Student: The target is a cobalamin biosynthesis protein from Bacillales, with this sequence: MATWDLRGMKHHVLICNGGTCLRHGGDDVTTAVREEIARLGLDDAVHTTRTRCNGRCQDACVMIVYPQGIWYRQMTPERAKEVVRAHLGEGVPMREWATYEYEGELVLTPAGEREAPSGKRKTEHAAKGVKG

The starting binder is a 124-residue nanobody: DVQLVESGGGLVQPGGSLRLSCAASGRTSDTGAEGWFRQAPGKEREFIGAIGVLTGSPYYAVSEKGRFTISRDNSKNTLYLQMNSLRPEDTAVYYCAADTFGFDAGRPEFYAYWGQGTLVTVSS

The predicted pose of the binder on its target:
């Protein structure tokens, strides 16, 4: 076993393995991501973390990629491998499968606006910007 | 060693269209993404969009509103930027860039090679 040296990491991938995401194949998604990273020789550039629930269970399986802060939805092993090739391999996010992205704050992508469940507000007091 | 040459710039009226080309010579196949940036006078270089050389997957700046389309012809090793509905604020020098090596394609500091730029002027 080892504690990893994370210097040189270009991307950090968070793969939801909470209850709902696991039932929708989150373990298979995790395996596919890690295998594709290895196949492309990206192990020293990409770090992956299994997480518990990220609060977007209706988007299962959720996968989040930093530093861009892209929240992918409905990942399958096949979709996840494409994200590895484009986003992790070439630095080009695949927005058509993303629900959220950053523009100063987390905002819906166009695909997220069309397809993603809105979810519950965490408080009665909506943050500014959410109204726009 | 990669060399990039932009072409297709010029003067165009508001509402018009223009297609920029960026011809690459040399190796590109395992280098990541190719992208378009622009710089208006007195402003920072601004990301427009990029495309994965291997995957063909396009990615646009969050601020981009669908007027610009990036494409690549792999047989000609040429990157394109189709610009529609041009406005005076699109006036800038447009640059193509290549070889991100997997780093974030939206950041100019991650591109190894740059073209010399082509001027686009949108004036009434």
């Amino acid at each position: 076993m080892a504690t990893w040296d994370l210097r040189g990491m270009k991307h950090h991938v968070l793969i939801c393995n909470g209850g709902t995401c696991l039932r929708h194949g989150g373990d298979d998604v995790t395996t596919a991501v890690r295998e594709e990273i290895a196949r492309l020789g990206l192990d020293d550039a990409v770090h992956t973390t299994r997480t518990r629930c990220n609060g977007r269970c209706q988007d299962a399986c959720v996968m989040i990629v930093y530093p861009q802060g892209i929240w992918y939805r409905q990942m399958t092993p096949e979709r996840a491998k494409e994200v590895v090739r484009a986003h992790l391999g070439e630095g080009v996010p695949m927005r058509e499968w993303a629900t959220y992205e950053y523009e100063g704050e987390l905002v819906l992508t166009p695909a997220g606006e069309r397809e993603a469940p809105s979810g519950k507000r965490k408080t009665e007091h909506a943050a500014k910007g959410v109204k726009g | 060693d990669v060399q990039l040459v932009e072409s297709g710039g010029g003067l165009v009226q508001p509402g018009g269209s223009l297609r920029l080309s960026c011809a690459a010579s040399g190796r590109t196949s395992d280098t990541g993404a190719e992208g378009w940036f622009r710089q208006a006078p007195g402003k920072e270089r601004e990301f427009i969009g990029a495309i994965g050389v291997l995957t063909g997957s396009p990615y646009y700046a969050v601020s981009e509103k669908g007027r610009f389309t990036i494409s690549r012809d792999n047989s000609k090793n040429t990157l394109y930027l189709q610009m529609n509905s041009l406005r005076p604020e699109d006036t800038a020098v447009y640059y193509c860039a290549a070889d991100t090596f997997g780093f974030d394609a939206g950041r100019p500091e991650f591109y190894a090679y740059w073209g010399q730029g082509t001027l686009v002027t949108v004036s009434s």

Where does it sit?

Tutor: It lies along the target's R85 to R95, where a helix runs into a loop, and also reaches K10, H11, Q68, E101 and E103. Numbering is sequential along each chain, with no antibody scheme. All structures and effects on binding here are computed rather than measured.

Student: The first step is F103I in the binder's CDR3, where phenylalanine rests against target K10. Where does this variant land relative to the start?

Tutor: Above it, as predicted, so it becomes the working design. Isoleucine keeps target K10, adds P67 and makes a backbone hydrogen bond to Q68. A compact, branched side chain probably fits here better than a ring.

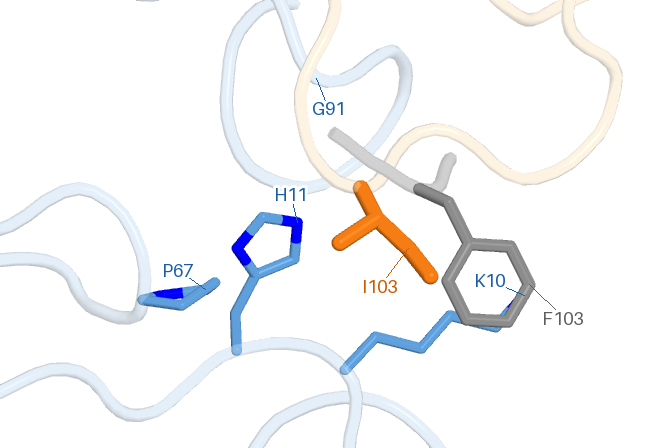
F103I near target K10, H11, P67 and G91, with the old side chain gray, the new one orange and target residues blue. These views use one predicted model apiece and draw its polar contacts as dashes; only those that persist from model to model count as bonds in the text.

Student: In CDR1, A33 grazes target E90 and V92. With A33H, is binding tightened or loosened?

Tutor: Greatly loosened, the prediction suggests. The binder cannot be placed reliably, so crowding by the larger ring is only a guess.

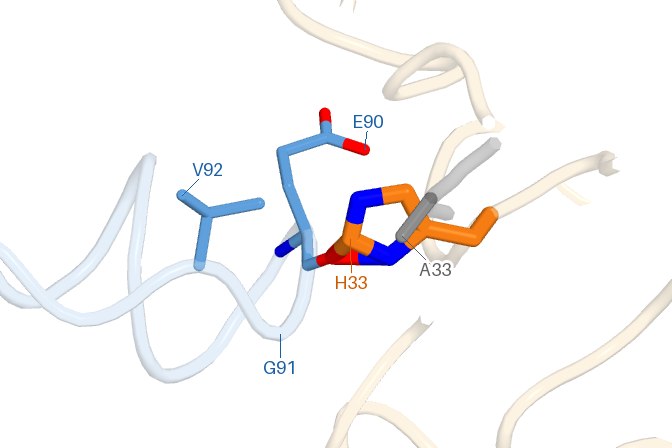
A33H beside target E90, G91 and V92.

Student: Y59 in CDR2 lies against target V92, P93 and R95, while A105 in CDR3 hydrogen-bonds to target G91, backbone to backbone. Does Y59V with A105L damage binding?

Tutor: It does; predicted binding suffers badly, and no dependable arrangement emerges. Valine may cover too little surface, or leucine may need too much room, but the pair cannot tell us which.

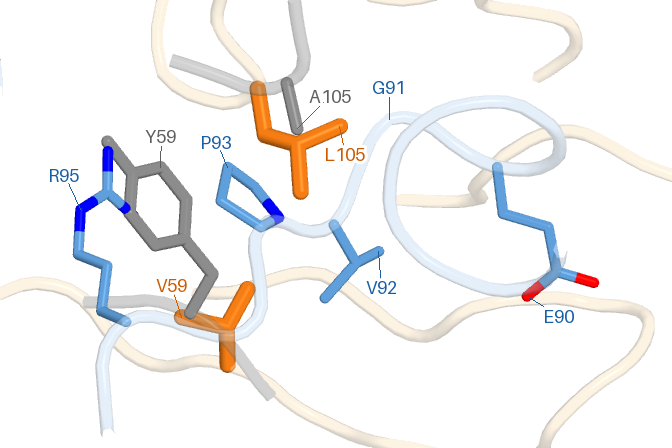
Y59V and A105L with target E90, G91, V92, P93 and R95.

Student: The binder's V53 and G102 make backbone hydrogen bonds to target E90 and H11, respectively. Where does V53P with G102A land relative to the working design?

Tutor: Far below it in the predictions, and the binder shifts. A102 keeps its bond and touches target E90, while P53 meets E90 without a bond. Binder L54 and T55 gain packing around E90, but T55 leaves target R85 and A86, and Y59 leaves target P93. Proline's lack of a backbone NH could be responsible, though alanine may contribute.

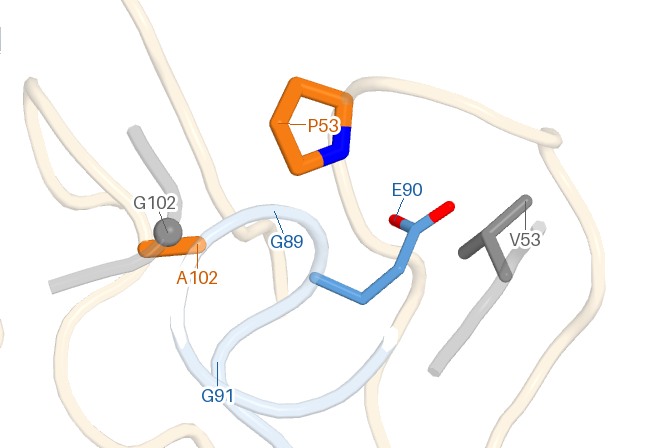
V53P and G102A near target G89, E90 and G91.

Student: In CDR1, T31 brushes target E90, and G32 makes a backbone hydrogen bond to it. Do T31R and G32S together tighten or loosen binding?

Tutor: They are expected to loosen it. Arginine reaches target L42 and G89, and binder I103 gains a backbone bond to target H11, but serine only skims E90. The lost bond may outweigh those gains.

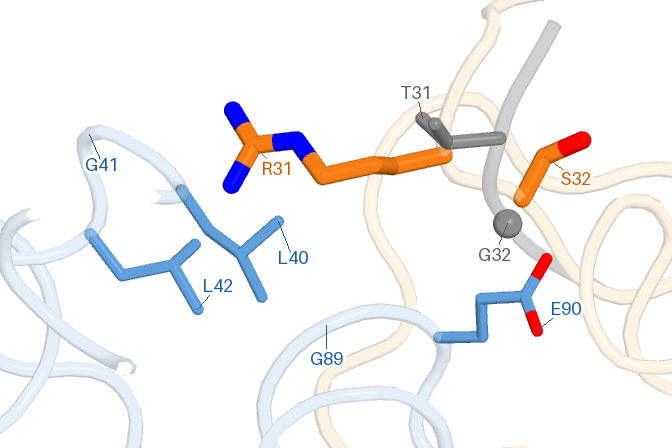
T31R and G32S with target L40, G41, L42, G89 and E90.

Student: Binder G32 still has that bond, and I103 contacts target K10, P67 and Q68. Does G32A with I103Y damage binding?

Tutor: It does; modelled binding suffers. Alanine loses the bond to target E90, and tyrosine retains only target K10. Either loss could account for the decline.

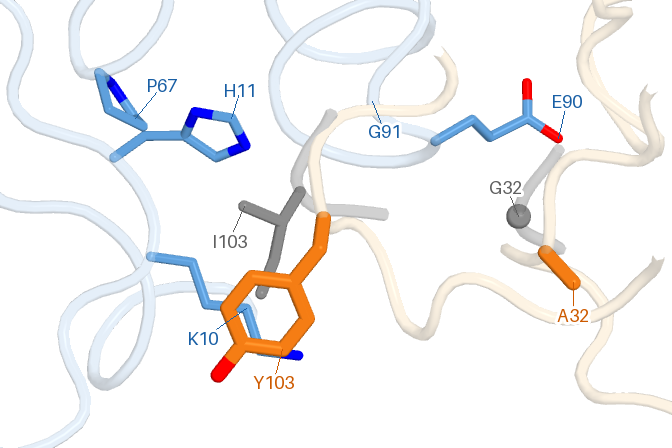
G32A and I103Y with target K10, H11, P67, E90 and G91.

Student: G32K replaces the same E90-bonded glycine, and comes with S57A in CDR2, where serine lightly touches target A86, V92 and M94. Where does this pair land?

Tutor: Above the working design, by prediction, and both replacements carry forward. Binder K32 and T55 now pack against target E90, while A57 keeps the same faint contacts. The backbone bond to target H11 now comes from binder I103 instead of G102. Lysine's positive charge plausibly suits the glutamate, but its effect is not separated from alanine's.

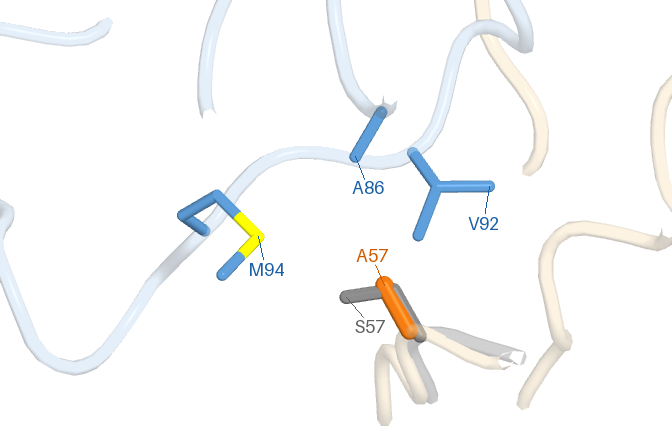
S57A beside target A86, V92 and M94.

Student: F101 in CDR3 makes a backbone hydrogen bond to target K10. With F101T, is binding tightened or loosened?

Tutor: Tightened, by the look of the prediction, so T101 joins the working design. The same bond remains, and the contacts do not explain the gain.

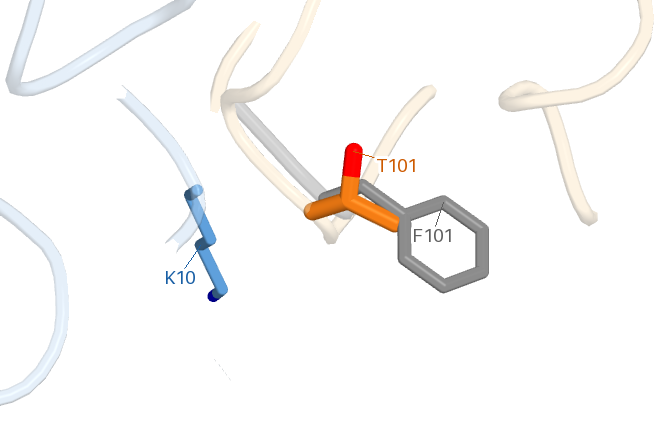
F101T next to target K10.

Student: G52 in CDR2 just reaches target E90 and V92. Does G52K damage binding?

Tutor: It does; computed binding suffers severely, leaving no trustworthy placement. There may be no room for a long side chain here, even with an opposite charge nearby.

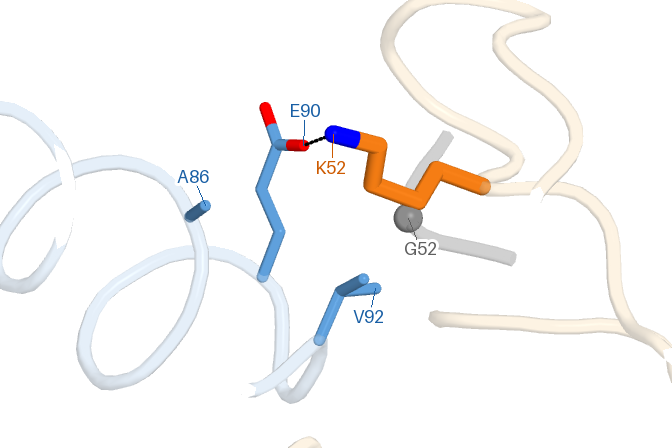
G52K near target A86, E90 and V92.

Student: Binder A105 pairs its backbone with target G91. Where does A105Q land?

Tutor: Far below the working design, as modelled. Glutamine keeps that bond, adds one to the backbone of target E90, and lies against G91 and V92. These contacts do not explain the drop, though burying a larger polar group may be costly.

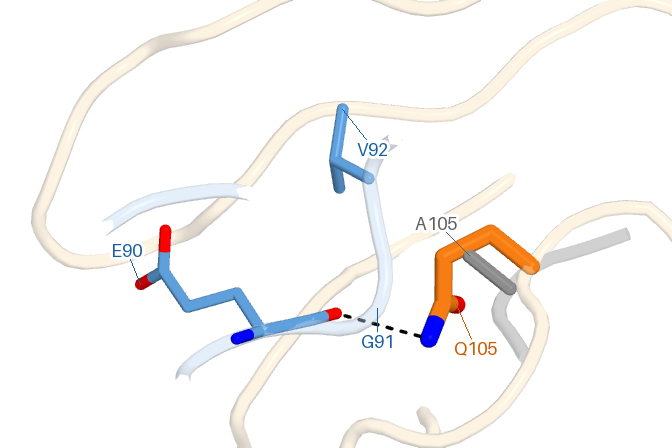
A105Q with target E90, G91 and V92.

Student: Neither E34 in CDR1 nor P108 in CDR3 touches the target consistently. With E34M and P108E, is binding tightened or loosened?

Tutor: Seemingly neither; predicted binding is about the same, and the pair is not kept. Neither new residue makes a lasting contact, which probably explains why.

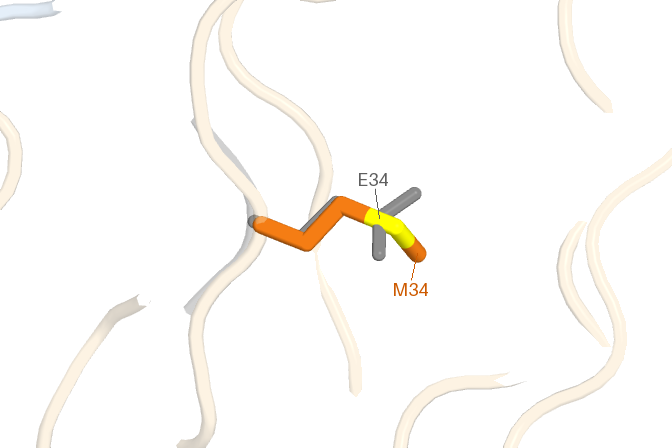
E34M, with no target residue close enough to be drawn.

Student: Binder K32 rests against target E90. Does K32R damage binding?

Tutor: It doesn't; computed binding is stable, and the working design keeps lysine. Arginine also lies against E90, suggesting that either long, positive side chain serves.

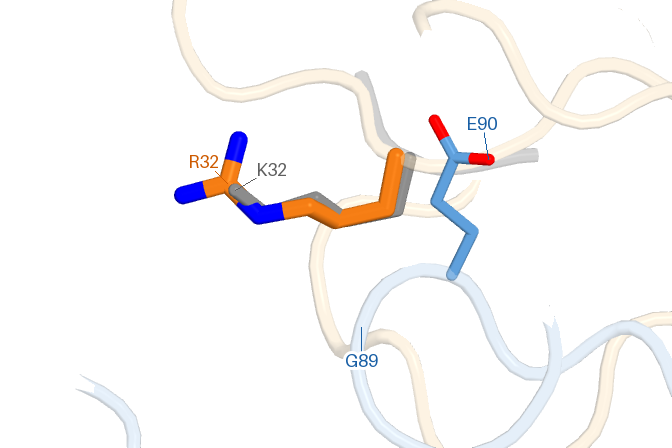
K32R beside target G89 and E90.

Student: A105K replaces the alanine whose backbone bonds to target G91. Where does that step land?

Tutor: Far below the working design in predicted binding. Lysine touches target P93 but loses the G91 bond. Binder Y59 also parts from target V92, and D104 from target Q68, as though the long chain were pushing the surfaces apart.

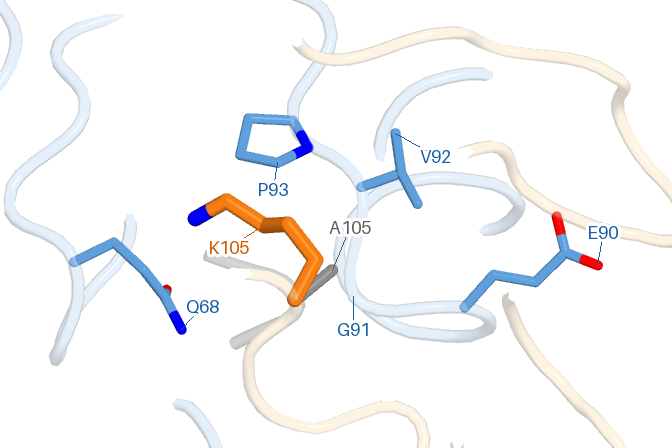
A105K among target Q68, E90, G91, V92 and P93.

Student: And with A105H, at the same G91-bonded alanine, is binding tightened or loosened?

Tutor: Sharply loosened, the prediction indicates. Histidine keeps the bond, adds another to G91 and contacts target Q68, V92 and P93. Binder Y59 gains a hydrogen bond to target E101 but loses V92, and binder T55 stops packing against target E90. Extra bulk seems to come at the expense of the surrounding fit.

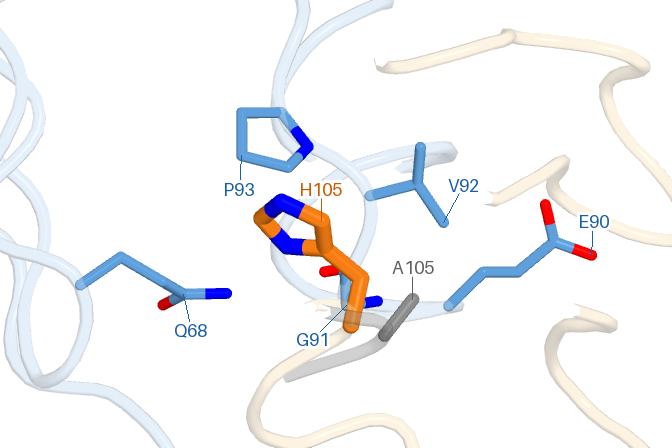
A105H among target Q68, E90, G91, V92 and P93.

Student: T55 in CDR2 sits against target R85, A86 and E90, hydrogen-bonding to E90 through both backbone and side chain. Does T55Y damage binding?

Tutor: It doesn't; binding is expected to hold steady, and threonine stays. Tyrosine keeps the packing and the backbone bond but loses the side-chain bond. Its broader surface may compensate.

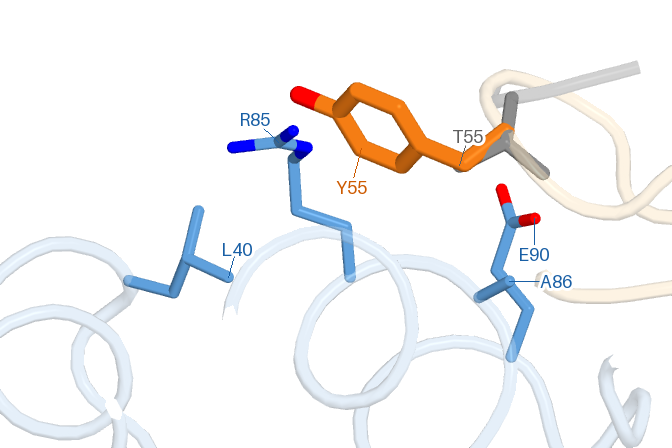
T55Y near target L40, R85, A86 and E90.

Student: Binder K32 leans on target E90, and binder D104 on target Q68. Where does K32H with D104T land?

Tutor: Far below the working design, as computed. Histidine keeps target E90 and bonds to the backbone of G89, while threonine gives up Q68 and only grazes G91. Binder L54 gains packing against E90 as T55 loses it, and Y59 leaves target V92. Losing lysine's charge or the Q68 contact could each matter.

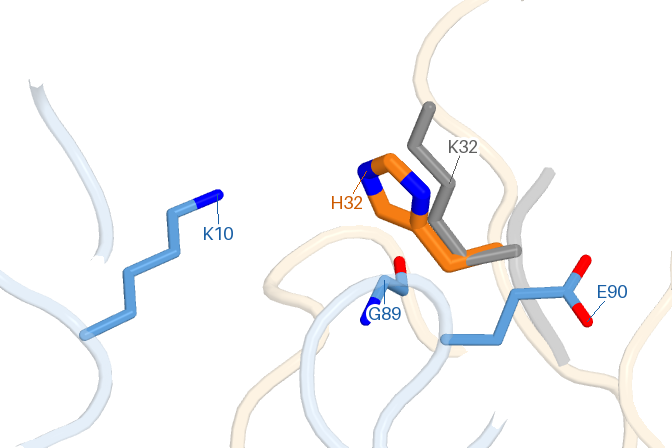
K32H with target K10, G89 and E90.

Student: Which design is best overall?

Tutor: The one carrying F103I, G32K, S57A and F101T, predicted to bind far better than the start, with a confidently modelled interface: DVQLVESGGGLVQPGGSLRLSCAASGRTSDTKAEGWFRQAPGKEREFIGAIGVLTGAPYYAVSEKGRFTISRDNSKNTLYLQMNSLRPEDTAVYYCAADTTGIDAGRPEFYAYWGQGTLVTVSS

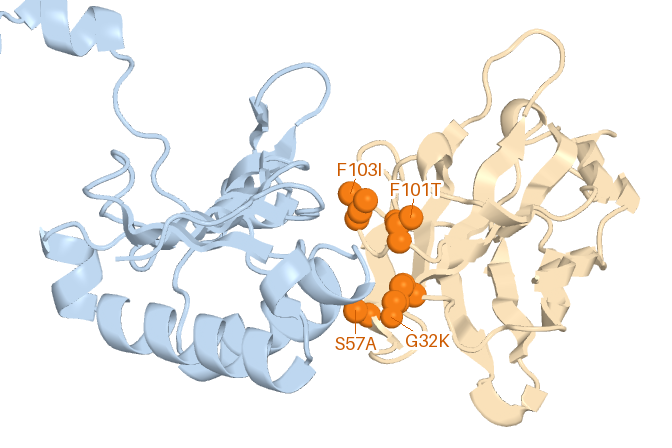
The whole final complex, with the target pale blue, the binder pale orange and side chains that differ from the start as orange spheres.

Student: So what does this target want from a binder?

Tutor: The predictions favor surrounding target E90 with backbone hydrogen bonds from binder V53, L54 and T55, plus a long, positive side chain at 32, although lysine's gain appears only together with S57A. Position 55 accepts threonine or tyrosine against the target helix, and the ring of binder Y59 covers target V92, P93 and R95.

In CDR3, they favor threonine over phenylalanine at 101 and a branched aliphatic residue at 103, against target K10 and P67. The best design also keeps D104 against target Q68, and the small G102 and A105 bonded to the backbone of target G91.

They disfavor bulk at binder positions 33, 52 and 105, even where it adds contacts. Proline at 53 and replacements at 59, 102 and 104 also call for caution, though that evidence comes only from paired changes.